The target is a thioredoxin family protein from Polyangiaceae: MVRPLVHATFAAVLLNLAACSKEAPHVTNDPAARSQTKDTARIEWIKAPAGEDAAAVVKRELERAHADKKTLLVYVGATWCEPCTRFHEAAERGELDGVFPNLRLVEFDLDVDAERLAKAGYASKMIPLFAVPSENGTSSSKHIEGSIKGEGAVMNLRNRLKPLIDTATSR

The starting binder is a nanobody, numbered sequentially along its chain: DVQLQASGGGSVQAGGSLRLSCVASQNISDFIMMGWYRQVPGSQRERVALIAGDDSHYAGSVEGRFTISRDNAKNSIYLQMNNLKPEDSAVYYCRAIGFGSYWGQGTQVTVSS

Computed backbone of the complex, before any changes:
């Protein structure tokens, strides 16, 4: 008698607990909620116009960024650069939303822009390049360049960008 | 200050092969990228193939037919061009990017029908 009742009662209780009563454990630390918020500020991208001196473009965009209370960095990438692609895609997917709330990037392409970049002092041995401009739009020589390949690329850049941006805003 | 010397062009029938060479005056491990570009008169120079680090990239029109390679000991890159087509006729230039952008003199490739 005891065994059948315990089985039936136990099964009914399990069904009731599993089906009805409480929401699964609190949605605490749900990573999906972080990636789906639209209220989080995005990195602003400005494509450098073709046919113009790089320092002139950067100076103009730096003045605009200052007026908008944004920090401007010069970005150099290429379509064949894996860490560049990973960073761009992470930003597009919202994975960097809120991480850099006041960041604006003026974007150059290494294949197209190598000559005008070198003239303005934005040379590097690796890309992506993130560089702090001087007031006249030439390089200040404060920068980070390159990343690791693979899934760690974006986190590597994120961690190195934070202090670089702090340097740019404190001045 | 960086000199790039391209060679190996010539005339070939469609379906034939050529191998281009580019020798740099400096250690090619110092460049972020080296590659091959081509230009038909009156058109923009277009990227054909490049090598950066351990990775190679190709224009869609040449993928599977062309192979870029590097020999650090000879400070050289190469372009093996197989199954050539008349539309591959162009002046081919090698390029290196490092502290600046450097171009070799062109080498003519002519593919007859």
């Amino acid at each position: 008698m005891v065994r059948p009742l315990v089985h039936a009662t136990f099964a009914a209780v399990l069904l009731n607990l599993a089906a009805c009563s409480k929401e699964a454990p609190h949605v605490t630390n749900d990573p999906a909620a972080r990636s789906q918020t639209k209220d989080t500020a995005r990195i602003e991208w400005i494509k450098a116009p073709a046919g113009e001196d790089a320092a002139a473009v950067v100076k103009r965009e730096l003045e605009r960024a200052h007026a908008d209370k944004k920090t401007l960095l010069v970005y150099v990438g290429a379509t064949w650069c894996e860490p560049c692609t990973r960073f761009h895609e992470a930003a597009e997917r919202g994975e960097l939303d809120g991480v850099f709330p006041n960041l604006r990037l003026v974007e150059f392409d290494l294949d197209v822009d190598a000559e005008r970049l070198a003239k303005a002092g934005y040379a590097s041995k690796m890309i992506p390049l993130f560089a702090v401009p001087s007031e006249n739009g030439t390089s200040s020589s404060k920068h980070i360049e390159g990343s690791i390949k693979g899934e760690g690329a974006v986190m590597n850049l994120r961690n190195r960008l934070k202090p670089l941006i702090d340097t740019a805003t404190s001045r | 200050d960086v000199q790039l010397q391209a060679s190996g062009g010539g005339s070939v029938q469609a379906g034939g092969s050529l191998r281009l060479s580019c020798v740099a005056s400096q250690n090619i491990s110092d460049f972020i990228m080296m590659g091959w570009y081509r230009q038909v008169p009156g058109s923009q120079r277009e990227r054909v193939a490049l090598i950066a680090g351990d990775d190679s990239h190709y224009a869609g029109s040449v993928e599977g037919r062309f192979t870029i390679s590097r020999d650090n000991a000879k400070n050289s890159i190469y372009l093996q061009m197989n199954n050539l087509k008349p539309e591959d006729s162009a002046v081919y230039y090698c390029r290196a990017i490092g502290f600046g952008s450097y171009w070799g003199q062109g080498t003519q490739v002519t593919v007859s029908s």

All structures and changes in binding described here come from computation, and none from measurement.

What does A to M at position 52 do? In the binder's CDR2, A52 rests against the target's W80. Predicted affinity falls. Methionine still meets W80, and the binder's Y37 gains contact with the target's D111, but the longer side chain may fit less comfortably beside the tryptophan ring. A52 stays.

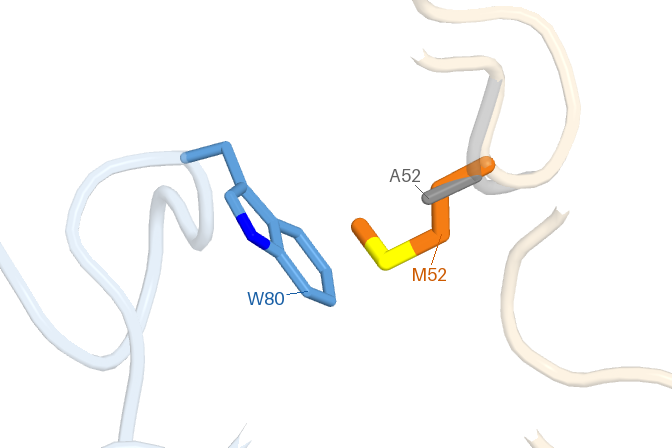
A to M at position 52 beside W80, with the old side chain gray, the new one orange and target residues blue. In every panel, a dashed line is a polar contact in that particular model; the discussion ignores those that don't recur across predictions.

How about I to V at position 32 with D to S at 55? I32, in CDR1, lies against the target's L110, K125, M126 and I127, while D55 forms a salt bridge with its K149. Predicted affinity holds about level. Valine loses I127, serine hydrogen-bonds to K149, and the binder's F99 comes away from K125. The lost contacts seem dispensable or compensated for, and neither mutation is kept.

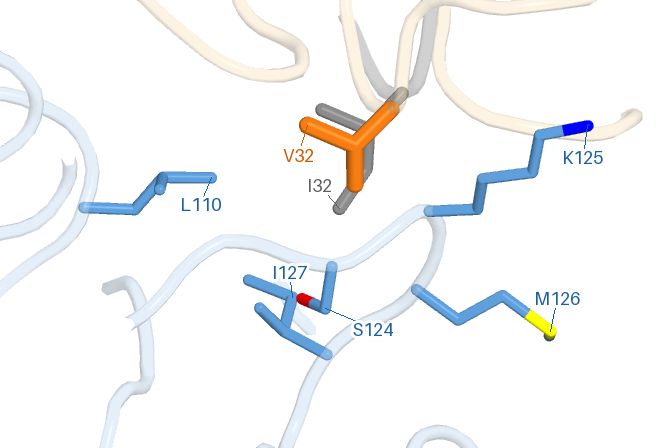
I to V at position 32, with the target's L110 and S124 through I127.

What follows from F to N at position 99 and S to D at 101, both in CDR3? F99 sits against the target's A123 and K125, and S101 hydrogen-bonds to its E115. Predicted affinity rises, and this variant becomes the working design. N99 only grazes the target's A118 and A123, while D101 lies against A114 and the like-charged E115. These contacts do not explain the gain, and neither mutation can be credited alone.

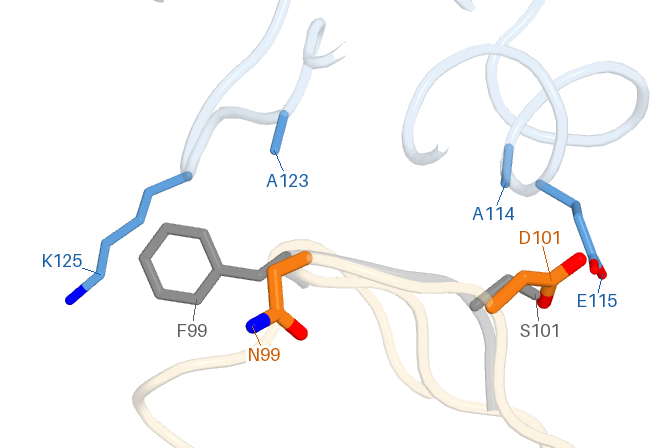
F to N at 99 and S to D at 101, with the target's A114, E115, A123 and K125.

Does D to Y at position 30 make a difference? This CDR1 aspartate forms a salt bridge with the target's K125. There is little change in predicted affinity, so D30 stays. Tyrosine merely brushes the lysine, suggesting that the charge pair contributes little.

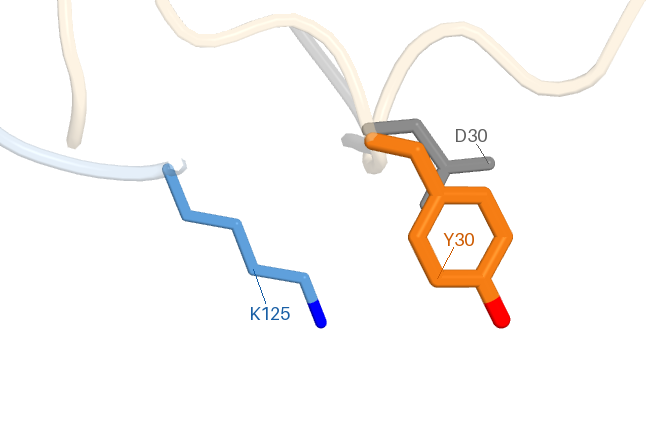
D to Y at position 30, near the target's K125.

What if L to S at position 50 accompanies D to S at 101? L50, in CDR2, leans on the target's W80, and D101 on its A114 and E115. Predicted affinity falls sharply, and the variant is dropped. S101 recovers its hydrogen bond to E115 and the binder's R95 gains a salt bridge there, but S50 hardly reaches W80. Losing hydrophobic cover on the ring is a plausible cost, though removing D101 may also matter.

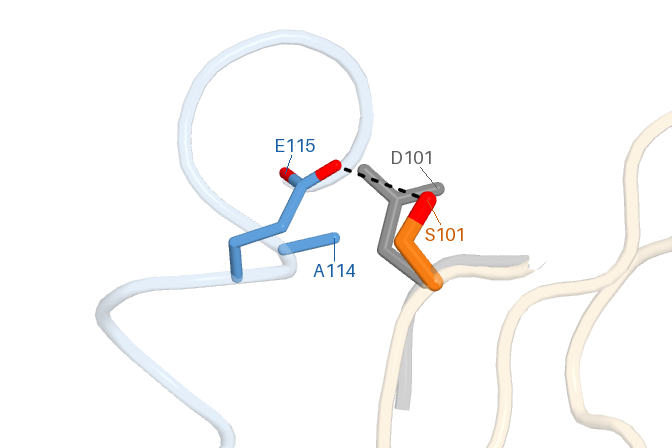
D to S at position 101, beside the target's A114 and E115.

How does the binder take A to E at position 52 and D to I at 101? The old residues touch the target's W80 and its A114 and E115, respectively. The result is a steep fall in predicted affinity, with no reliable bound structure. A charge against the tryptophan could be responsible, as could a greasy side chain beside E115. Both mutations are discarded.

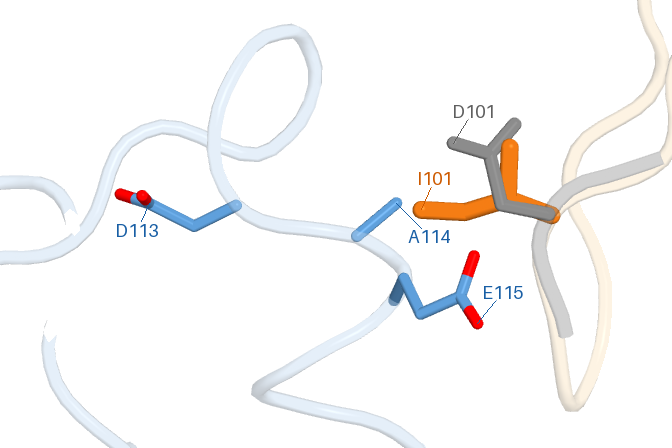
D to I at 101, laid onto the earlier pose by the target's D113, A114 and E115.

What comes of I to G at position 32 with G to D at 100? I32 covers the target's L110 and K125 through I127, while G100 just skims its A118. Predicted affinity falls a long way, and the binder cannot be placed with confidence. Adding one glycine and removing another could disturb both loops, so the working design stands.

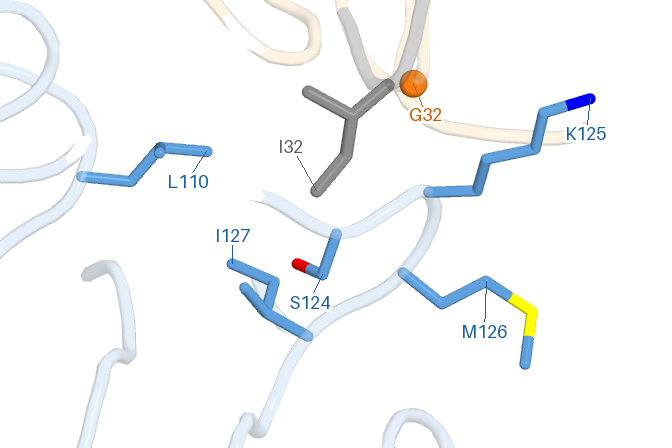
I to G at 32, laid onto the earlier pose by the target's L110 and S124 through I127.

And I to A at position 32, alone? This shortens the same side chain that spans the target's L110, K125, M126 and I127. Predicted affinity rises, and A32 enters the working design. Alanine retains only K125, and the binder's D101 eases off the target's E115. Perhaps the smaller residue lets CDR1 settle with less strain, since extra contact evidently need not mean a better fit.

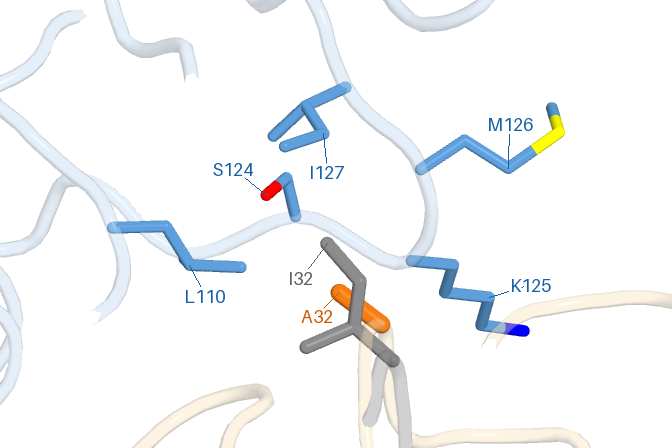
I to A at position 32, with the target's L110 and S124 through I127.

What happens with I to Y at position 97 and D to E at 101? I97, in CDR3, nestles against the target's L110 and A114, and D101 also meets A114. Down goes predicted affinity, by a wide margin, and no dependable pose emerges. Both replacements are larger and may crowd this helical surface. Neither is carried forward.

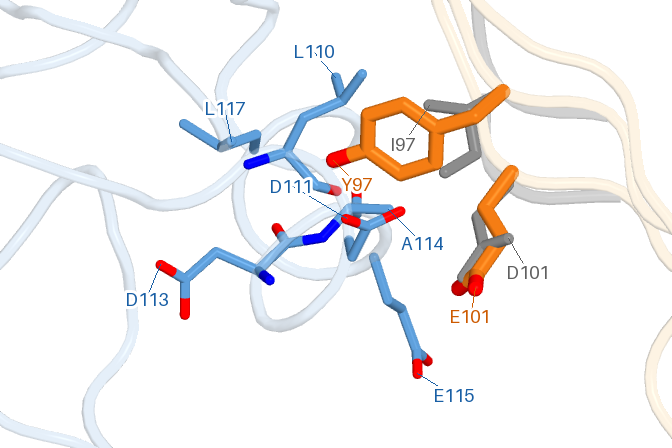
I to Y at 97 and D to E at 101, laid onto the earlier pose near the target's L110, D111, A114 and E115.

Where do N to Y at position 99 and D to S at 101 lead? N99 lightly touches the target's A118 and A123, and D101 rests on its A114. Predicted affinity falls heavily, so the variant is set aside. Y99 lies against A123, S101 hydrogen-bonds to E115, and the binder's Y37 and R95 gain polar contacts, none of which accounts for the loss. Still, this resembles the starting aromatic and serine pair, which also fared worse than N99 with D101.

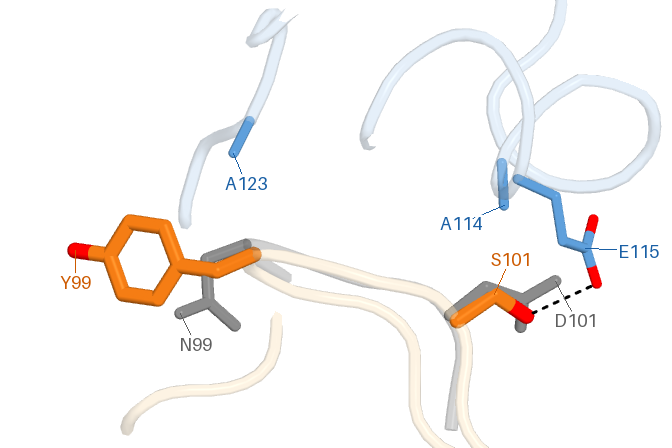
N to Y at 99 and D to S at 101, with the target's A114, E115 and A123.

What about A to V at position 32 plus N to S at 99? A32 contacts the target's K125, while N99 sits at the fringe of its A118 and A123. Predicted affinity is essentially unchanged. Valine adds contact with L110 and M126, and serine stays as peripheral as asparagine. Both seem tolerated, unless their effects cancel, and the working design keeps A32 and N99.

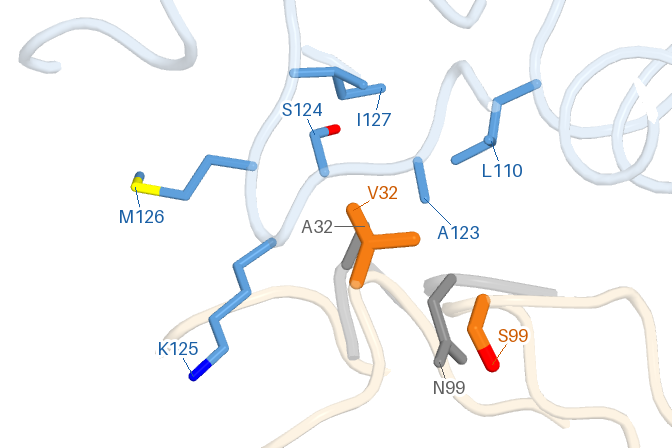
A to V at 32 and N to S at 99, with the target's L110 and A123 through I127.

How do D to E at position 30 and R to K at 95 fare? D30 pairs with the target's K125, and R95, in CDR3, hydrogen-bonds to the backbone of its D111. Although both charges are preserved, predicted affinity falls steeply and the pose becomes uncertain. Position 30 has already tolerated tyrosine, so suspicion rests on lysine, which lacks arginine's broad hydrogen-bonding tip. The pair is dropped.

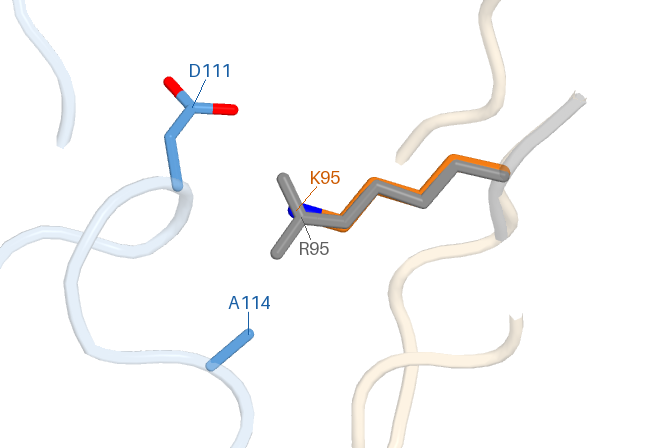
R to K at 95, laid onto the earlier pose by the target's D111 and A114.

What is the effect of G to T at position 98 with N to W at 99? G98 skims the target's A123 and S124, and N99 its A118 and A123. A large fall in predicted affinity follows, without a trustworthy structure. The tip of CDR3 may lack room for the added bulk, or need glycine's flexibility. Both original residues remain.

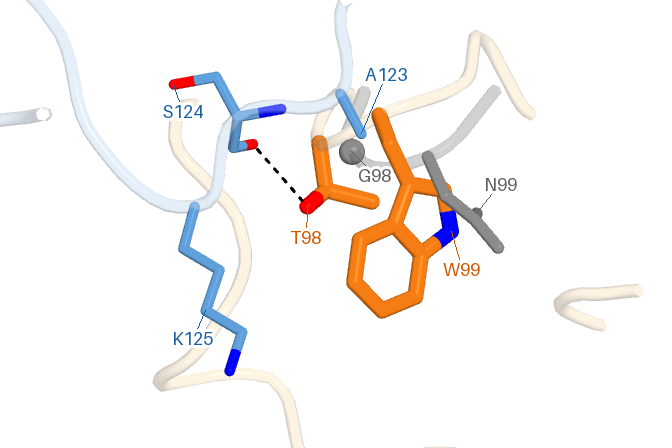
G to T at 98 and N to W at 99, near the target's A123, S124 and K125.

What do D to S at position 30 and I to A at 97 bring? D30 has its salt bridge to the target's K125, and I97 fits against its L110 and A114. Predicted affinity rises, and both mutations join the working design. The new side chains make only faint contact, but the binder's G98 gains a backbone-to-backbone hydrogen bond with the target's S124. Its D101 also bonds to the backbone of E115, and A32 reaches M126. Together, the smaller residues may let the loops draw closer.

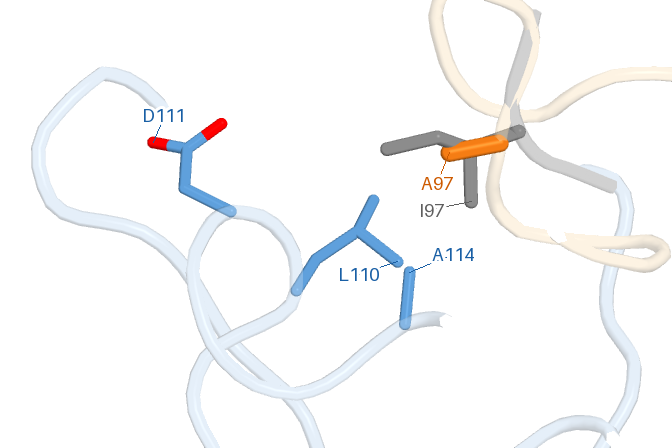
I to A at position 97, with the target's L110, D111 and A114.

How does S to P at position 30 combine with D to N at 101? S30 brushes the target's S124 and K125, while D101 touches its A114 and bonds to the E115 backbone. Predicted affinity falls drastically, leaving no credible pose, and the variant is discarded. Proline may distort CDR1, or asparagine may fail to replace aspartate as a hydrogen-bond acceptor.

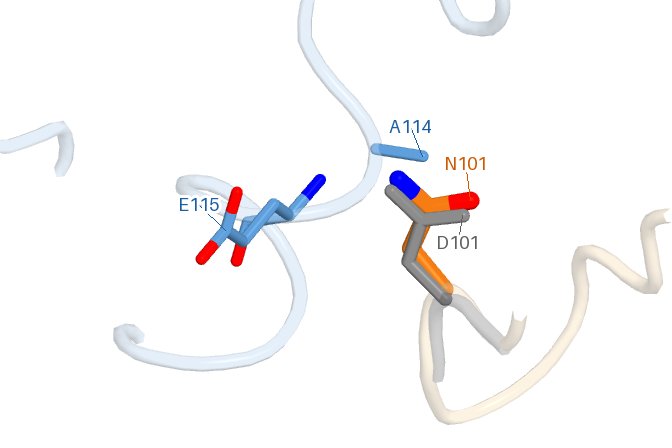
D to N at 101, laid onto the earlier pose by the target's A114 and E115.

What does G to R at position 98 do by itself? G98 is hydrogen-bonded to the target's S124, backbone to backbone. This single mutation makes predicted affinity fall sharply, and the binding geometry is left in doubt. So close an approach probably leaves little space for a side chain, consistent with the earlier threonine variant. G98 stays.

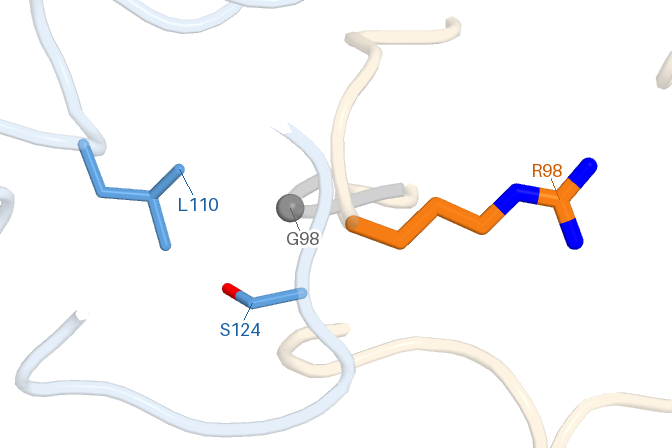
G to R at 98, laid onto the earlier pose by the target's L110 and S124.

And A to H at position 32 with D to P at 101? A32 lies on the target's K125 and M126, and D101 on its A114 and E115. Predicted affinity again falls far, with no convincing placement. Histidine's ring may fit poorly where small aliphatic residues do well, and proline could bend CDR3 while removing the bond to E115. Neither is adopted.

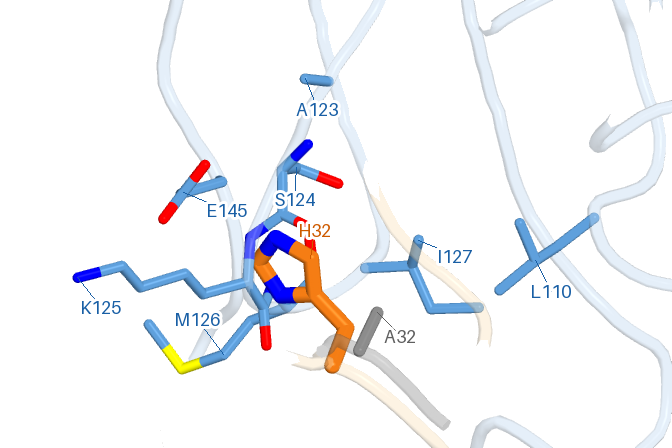
A to H at 32, laid onto the earlier pose near the target's L110, A123 through I127, and E145.

What of R to Y at position 95 and D to F at 101? The old residues hydrogen-bond to the target's backbone at D111 and E115, respectively. The fall in predicted affinity is large, and the pose is unresolved. Aromatic rings probably cannot reproduce those polar contacts, so the working design is unchanged.

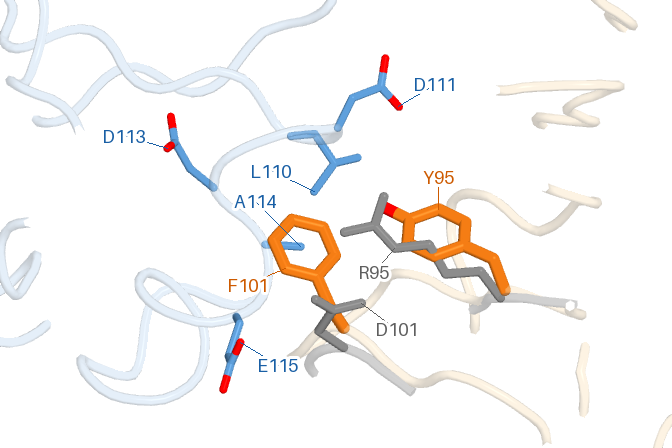
R to Y at 95 and D to F at 101, laid onto the earlier pose near the target's L110, D111, A114 and E115.

The best design overall carries S30, A32, A97, N99 and D101, with a confidently modelled interface and predicted affinity far above the start: DVQLQASGGGSVQAGGSLRLSCVASQNISSFAMMGWYRQVPGSQRERVALIAGDDSHYAGSVEGRFTISRDNAKNSIYLQMNNLKPEDSAVYYCRAAGNGDYWGQGTQVTVSS

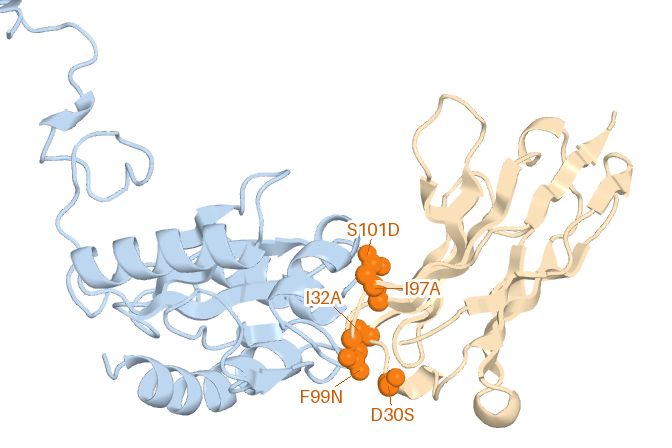
The final complex, with the target pale blue, the binder pale orange and side chains that differ from the start as orange spheres.

For this target, the predictions favor surrounding its W80 with the binder's M33, L50, a small A52 and H57, which also bonds to the W80 backbone. The target's D111 takes a salt bridge from R47 and a backbone hydrogen bond from R95. Its K149 pairs with D55, though a variant with serine there holds level.

Elsewhere, they favor compact side chains that let the backbones meet: alanine at binder position 32 against the target's K125 and M126, serine and alanine together at 30 and 97, and G98 and N99 bonding through their backbones to the target's S124. Aspartate is favored at 101 despite the nearby E115, although it is never tested alone.

The predictions argue against added bulk at binder positions 52 and 98. Less certainly, since these mutations come in pairs, they discourage large rings at 32, 97 and 99, shrinking L50, and replacing R95 or D101.